# Fitting a minibinder to a HicB-like antitoxin

How do you cover oily side chains when charged groups, which prefer water, lie right beside them? That is the problem posed by this site on a bacterial HicB-like antitoxin domain protein, where aromatic and aliphatic residues mingle with acidic ones.

Target sequence: MTNYLYPAIFTLESNGSYFVKFPDIEGCYTQGDNLHDAYEMAQDVLCLRLYDLEESKEIIPSPSSPDSIKPEHGSFVTLISADTLEYRKFNDNKAIKKTLTIPQWLNIMAEREGINFSQVLQSALKDQLGIQ

Starting binder, a helical protein of 68 residues: SKELEEVFLNFKIAVSFLSKFIKMVKERLEKEGKGIEGATEEDKKFYQRRKNLAVASLEIFLRFLAAQ

Computed backbone of the complex, before any changes:
Amino acid sequence: MTNYLYPAIFTLESNGSYFVKFPDIEGCYTQGDNLHDAYEMAQDVLCLRLYDLEESKEIIPSPSSPDSIKPEHGSFVTLISADTLEYRKFNDNKAIKKTLTIPQWLNIMAEREGINFSQVLQSALKDQLGIQ
Amino acid sequence: SKELEEVFLNFKIAVSFLSKFIKMVKERLEKEGKGIEGATEEDKKFYQRRKNLAVASLEIFLRFLAAQ
Repeated sequence: MTNYLYPAIFTLESNGSYFVKFPDIEGCYTQGDNLHDAYEMAQDVLCLRLYDLEESKEIIPSPSSPDSIKPEHGSFVTLISADTLEYRKFNDNKAIKKTLTIPQWLNIMAEREGINFSQVLQSALKDQLGIQ
Repeated sequence: SKELEEVFLNFKIAVSFLSKFIKMVKERLEKEGKGIEGATEEDKKFYQRRKNLAVASLEIFLRFLAAQ
């Protein structure tokens, strides 16, 4: 599971910045200079902590319903999404071997042309996934 | 102090991921024969976001430490 949705508590601070807390993930806080920045920082910190839990194979806490969270005066609750696959794209560069079979005639032609099978496969996969 | 440890962990993870991202971008650019000026706009945006997250994580840790 790589796509997540968790409630976060945003608190407006006296200097106009926002403090962000994820009640379901212990110690998961961030802050932003303004509301837009804080929203982006919330997505980043959530994704970072969930990715770390995935890699550590630790239990990922279940998200609370936003209705169950009663923020104090001056705070509000919103839902924050995170997709840890986007994070892996930039942080997980480990190569994996894949055993494949192709028709013999195609293999002979490709080898004669000096084609790099790994590079062609990676380019084709990225094209199909809509990523670069 | 368990909460303080978790908040510090937040900072450590953020720094680790920033370092990995920088290494990945540098290795890609070297294979392409480019210097840092060849970084894409997407690379620069992700770098800035990762840096900002590490800084925010440190600042929050220091807030919690000062409150002890």

Every structure and binding effect here, however plausible, is computed rather than measured. Each trial makes substitutions in the baseline, the best binder so far.

## A56M+F64V

On binder helix 2, A56 grazes target T30, Q31 and M41, and F64 grazes target F19. If the binder carried A56M+F64V, would binding get stronger?

No, it is predicted to weaken greatly. M56 rests against target Q31 and M41, while V64 finds no steady partner. Crowding at 56 or the lost ring at 64 could be responsible.

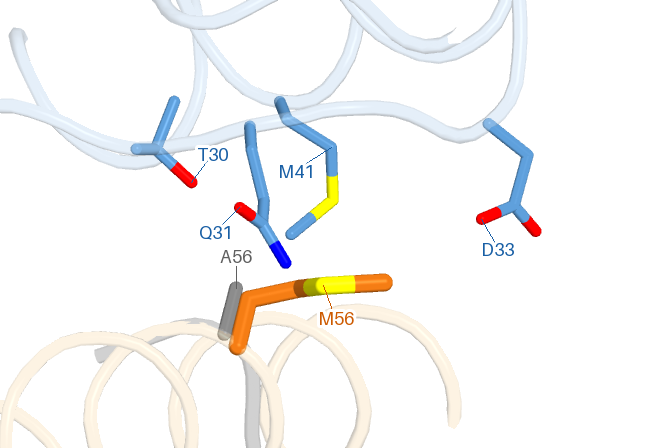
A56M beside target T30, Q31, D33 and M41, with the old side chain gray, the new one orange and target residues blue. Dashes in these pictures mark polar contacts in a single prediction; the text counts only contacts that most of the models share.

## F46W+R49E

On helix 2, F46 lies against target F90, and binder R49 forms a salt bridge with target D44. Would you expect F46W+R49E to help engagement?

No, it should hinder it severely. The variant cannot be placed confidently on the target. Reversing the charge beside D44 plausibly causes repulsion, though the bulkier tryptophan may contribute.

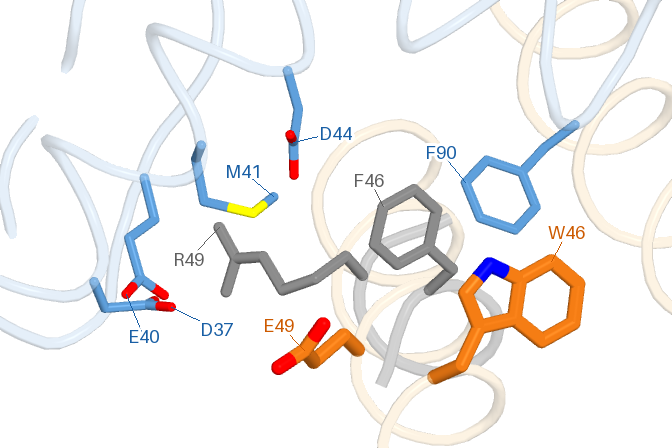
F46W+R49E laid onto the earlier pose, with target M41, D44 and F90.

## E6D+F46H

E6, on helix 1, presses against the like-charged target E26, while F46 meets target F90. Should E6D+F46H be considered a downgrade?

No, it is a predicted upgrade and becomes the baseline. Both new residues keep the same partners, and contacts disappear elsewhere, including binder K2's salt bridge to E26. The contacts do not explain this gain.

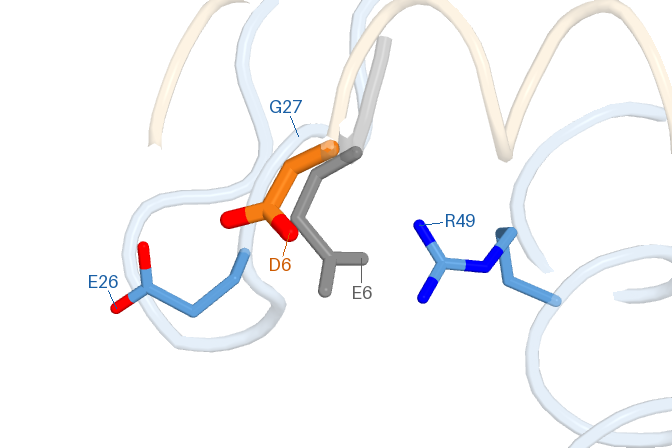
E6D with target E26, G27 and R49.

## R63K

R63, late in helix 2, pairs with target E13 and leans on target F19. How would binding shift with R63K?

It is predicted to weaken. Lysine trades both contacts for a hydrogen bond to target Q31. Since the charge is unchanged, arginine's reach and flat tip probably matter in this baseline.

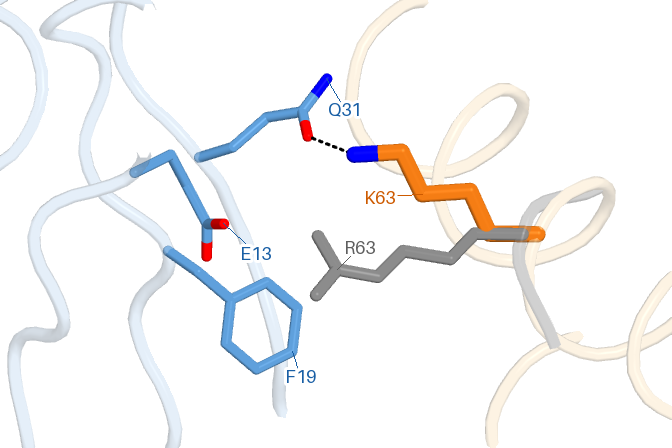
R63K with target E13, F19 and Q31.

## E3M+L53V

E3, on helix 1, hydrogen-bonds to target Y29, and L53, on helix 2, nestles against target D44, V45 and L48. Does E3M+L53V make the binder less sticky?

Yes, the prediction is less sticky. M3 touches Y29 without the hydrogen bond, and V53 reaches only target M41 and D44. Withdrawing from the oily V45 and L48 seems costly, but neither substitution is tested alone.

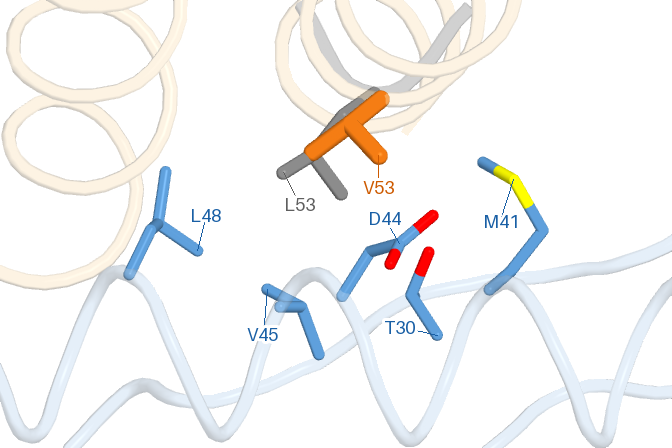
L53V with target M41, D44, V45 and L48.

## R49M

R49M removes the binder charge that pairs with target D44. Would you call it better, worse or a tie?

Worse, by prediction. Methionine settles against target D44 and Y87 but cannot form a salt bridge. Together with the earlier charge reversal, this suggests that the position needs a positive side chain.

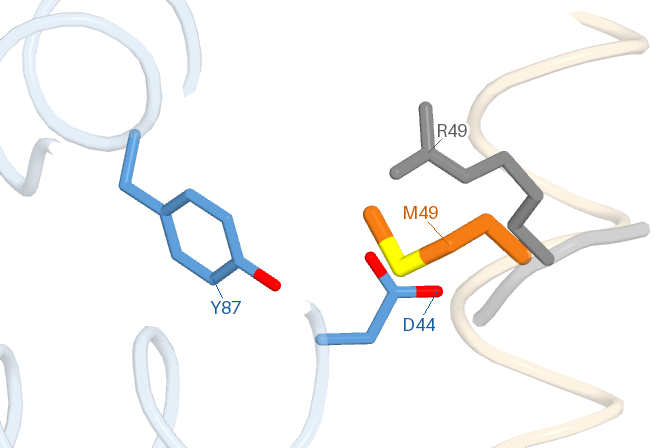
R49M with target D44 and Y87.

## E3G+F64D

Binder E3 hydrogen-bonds to target Y29, and F64 now lies against target F19 and Y29. Would E3G+F64D strengthen binding?

No, predicted binding falls sharply, and no reliable bound arrangement emerges. Aspartate is probably a poor neighbor for these rings, and glycine may loosen helix 1.

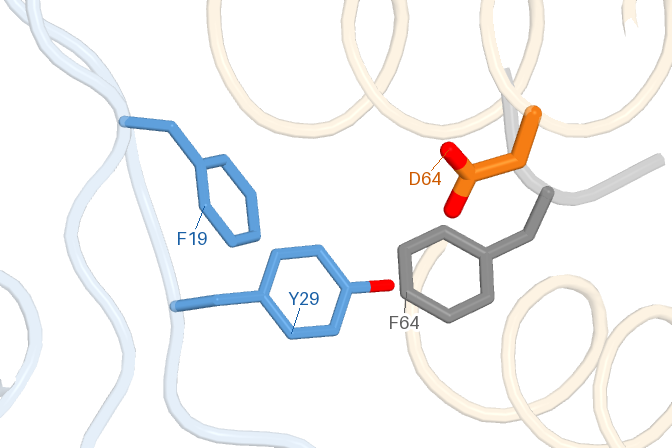
F64D with target F19 and Y29.

## V7N+N52F

V7, on helix 1, contacts target Y29, and N52, on helix 2, contacts target M41. Would you expect V7N+N52F to help?

No, it should hinder engagement badly. The modelled complex is too uncertain to reveal new contacts. A polar group replacing oily packing at 7, or excess bulk at 52, might be the cause.

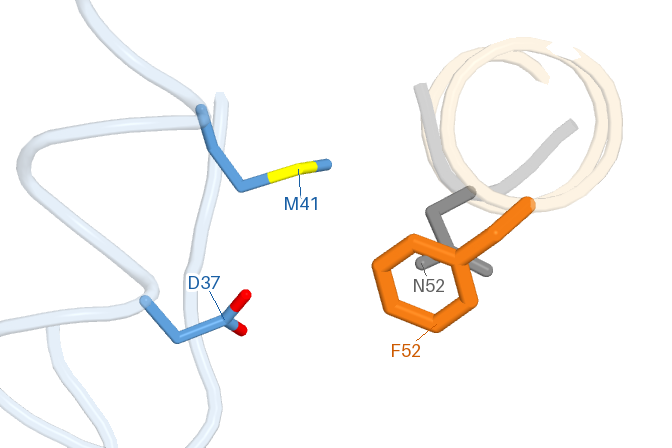
N52F laid onto the earlier pose, with target D37 and M41.

## A54F

A54, on helix 2, has no lasting contact with the target. Is A54F a downgrade?

No, it is a computed upgrade and joins the baseline. F54 has no steady target partner either, yet binder D6 gains hydrogen bonds to target Y29 and the G27 backbone. Meanwhile, binder E3 and F64 let go of Y29, and R63 eases off target F19. The effect is presumably indirect, perhaps through how the helices sit together.

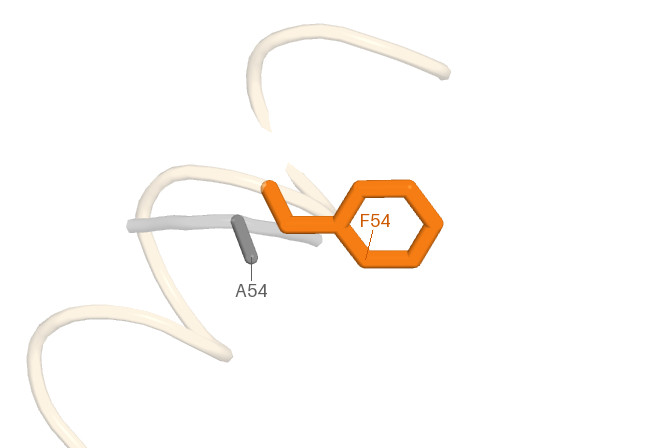
A54F, with no target residue close enough to draw.

## A14I+I60S

A14, on helix 1, skims target L48, while I60, on helix 2, fits against target F19, Y29, T30 and Q31. How would binding shift with A14I+I60S?

It is expected to weaken greatly. I14 makes firmer contact with L48, but S60 keeps only Y29, and binder D6 loses its hold on that tyrosine. The small, polar serine probably leaves this patch poorly covered, although I14 could also disturb the fit.

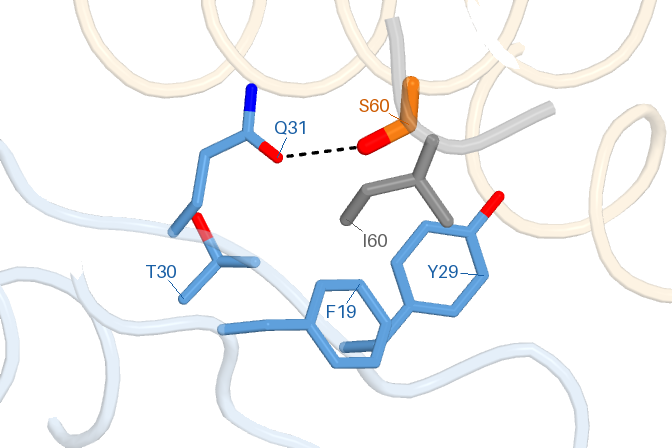
I60S with target F19, Y29, T30 and Q31.

## F17I+R63Y

F17, on helix 1, spans target L48, Y51 and Y87, while R63 now only brushes target E13, F19 and Q31. Does F17I+R63Y make the binder less sticky?

Yes, as modelled. I17 keeps only L48, and Y63 holds on to nothing in the target. Reduced packing may explain the decline, but the two substitutions cannot be separated here.

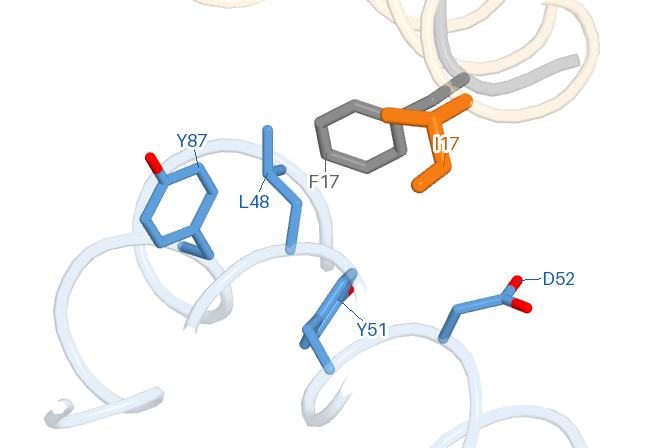
F17I with target L48, Y51, D52 and Y87.

## L53W

Binder L53 sits against target D44, V45 and L48. Is L53W better, worse or a tie?

A predicted tie, so the baseline stays. Tryptophan keeps V45 and L48 and donates a hydrogen bond to the backbone of target Y29. Losses elsewhere may offset this, including binder F17's contact with target Y87.

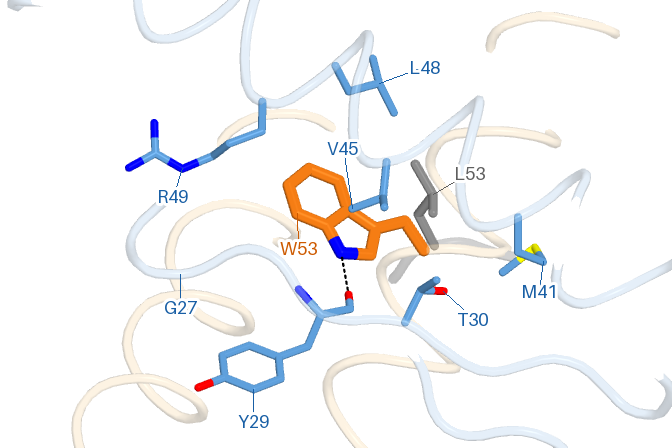
L53W with target Y29, V45, L48 and R49.

## M24K

M24, on helix 1, rests on target F90. If the binder carried M24K, would binding get stronger?

No, predicted binding stays about the same, and M24 remains. Lysine merely grazes target N91, suggesting that this particular contact with F90 is dispensable.

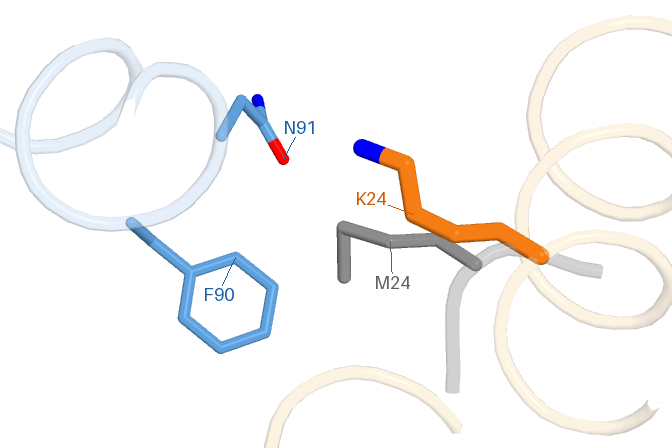
M24K with target F90 and N91.

## E59K

E59, on helix 2, hydrogen-bonds to target Q31. Would you expect E59K to help?

No, computed engagement seems unaffected, and E59 stays. Lysine hardly reaches Q31. The lost bond may be worth little because water can replace it.

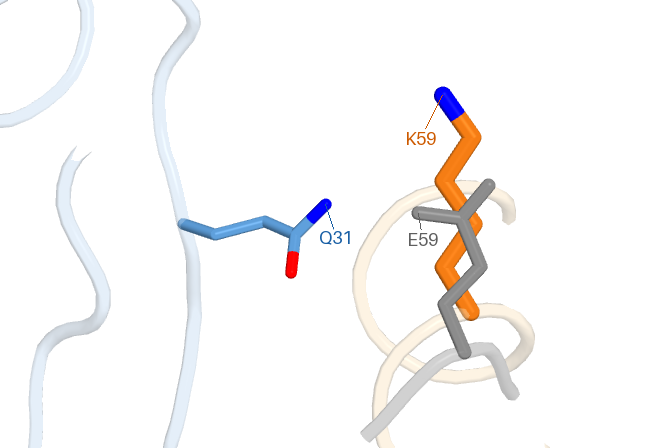
E59K with target Q31.

## F17I+L53W

Binder F17 covers target L48, Y51 and Y87, and L53 meets target D44, V45 and L48. Should F17I+L53W count as a downgrade?

No, it is a predicted upgrade and the new baseline. I17 contacts target L48 and D52. W53 lies against target V45, L48 and R49 and hydrogen-bonds to the Y29 backbone. New salt bridges join binder K20 to target D52 and binder K45 to target E86.

L53W alone ties, and F17I loses when paired with R63Y. Since both positions touch L48, the smaller isoleucine may give tryptophan room to settle.

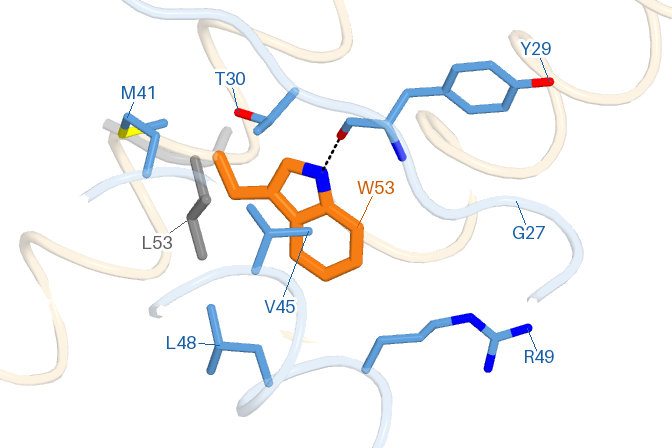
L53W with target Y29, V45, L48 and R49.

## N52E+I60V

Binder N52 touches target M41, and I60 covers target F19, Y29, T30 and Q31. How would binding shift with N52E+I60V?

It is predicted to weaken. E52 keeps M41 but brings negative charge near target D44, while the shorter V60 loses Y29. Repulsion, looser packing or both could be responsible.

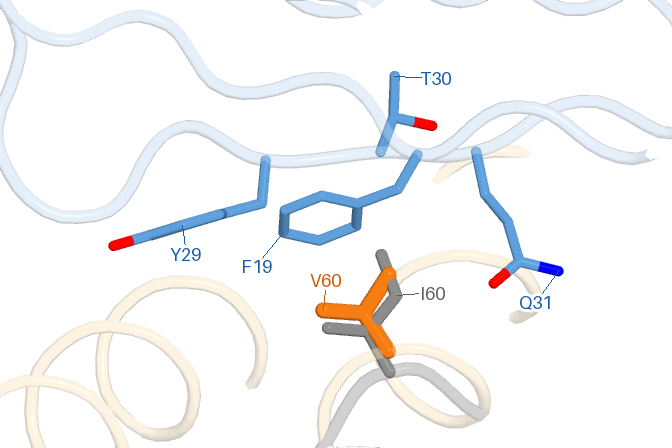
I60V with target F19, Y29, T30 and Q31.

## K20R+R63M

K20, on helix 1, pairs with target D52, while R63 only skims target E13, F19 and Q31. Does K20R+R63M make the binder less sticky?

No, it is modelled as about equally sticky, and the baseline stands. R20 preserves the salt bridge, and M63 rests on F19. Arginine at 63 seems replaceable now that its bridge to E13 is already gone.

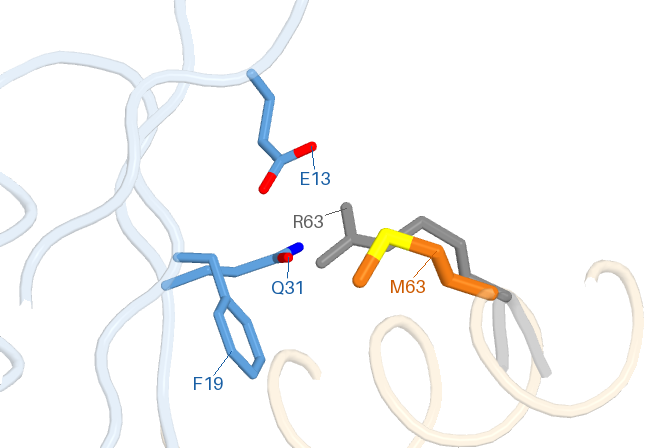
R63M with target E13, F19 and Q31.

## What this target wants

The best design carries E6D+F17I+F46H+L53W+A54F. It is predicted to bind far better than the start, with a confidently modelled interface.

Final sequence: SKELEDVFLNFKIAVSILSKFIKMVKERLEKEGKGIEGATEEDKKHYQRRKNWFVASLEIFLRFLAAQ

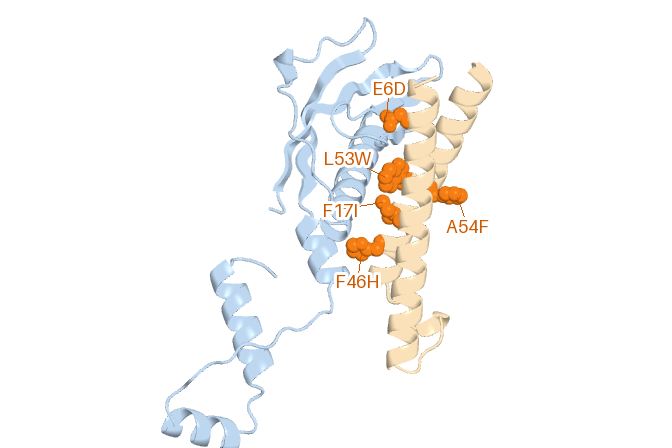
The final complex, with the target pale blue, the binder pale orange and side chains that differ from the start as orange spheres.

The predictions favor a hydrophobic center: isoleucine at binder position 60 against target F19 and Y29, and tryptophan at 53 together with isoleucine at 17 around target L48. Binder D6, V7 and N10 also gather at Y29, H46 meets target F90, and phenylalanine at 54 appears to help indirectly.

Around that center, they favor positive side chains facing target acids, especially arginine at binder position 49 near target D44 and E86, with lysine or arginine at 20 facing target D52. Binder positions 24 and 59 tolerate lysine. The predictions argue against acidic residues at 49 or 52, smaller residues at 53 or 60, and losing the ring at 64, although each of these warnings comes from paired substitutions.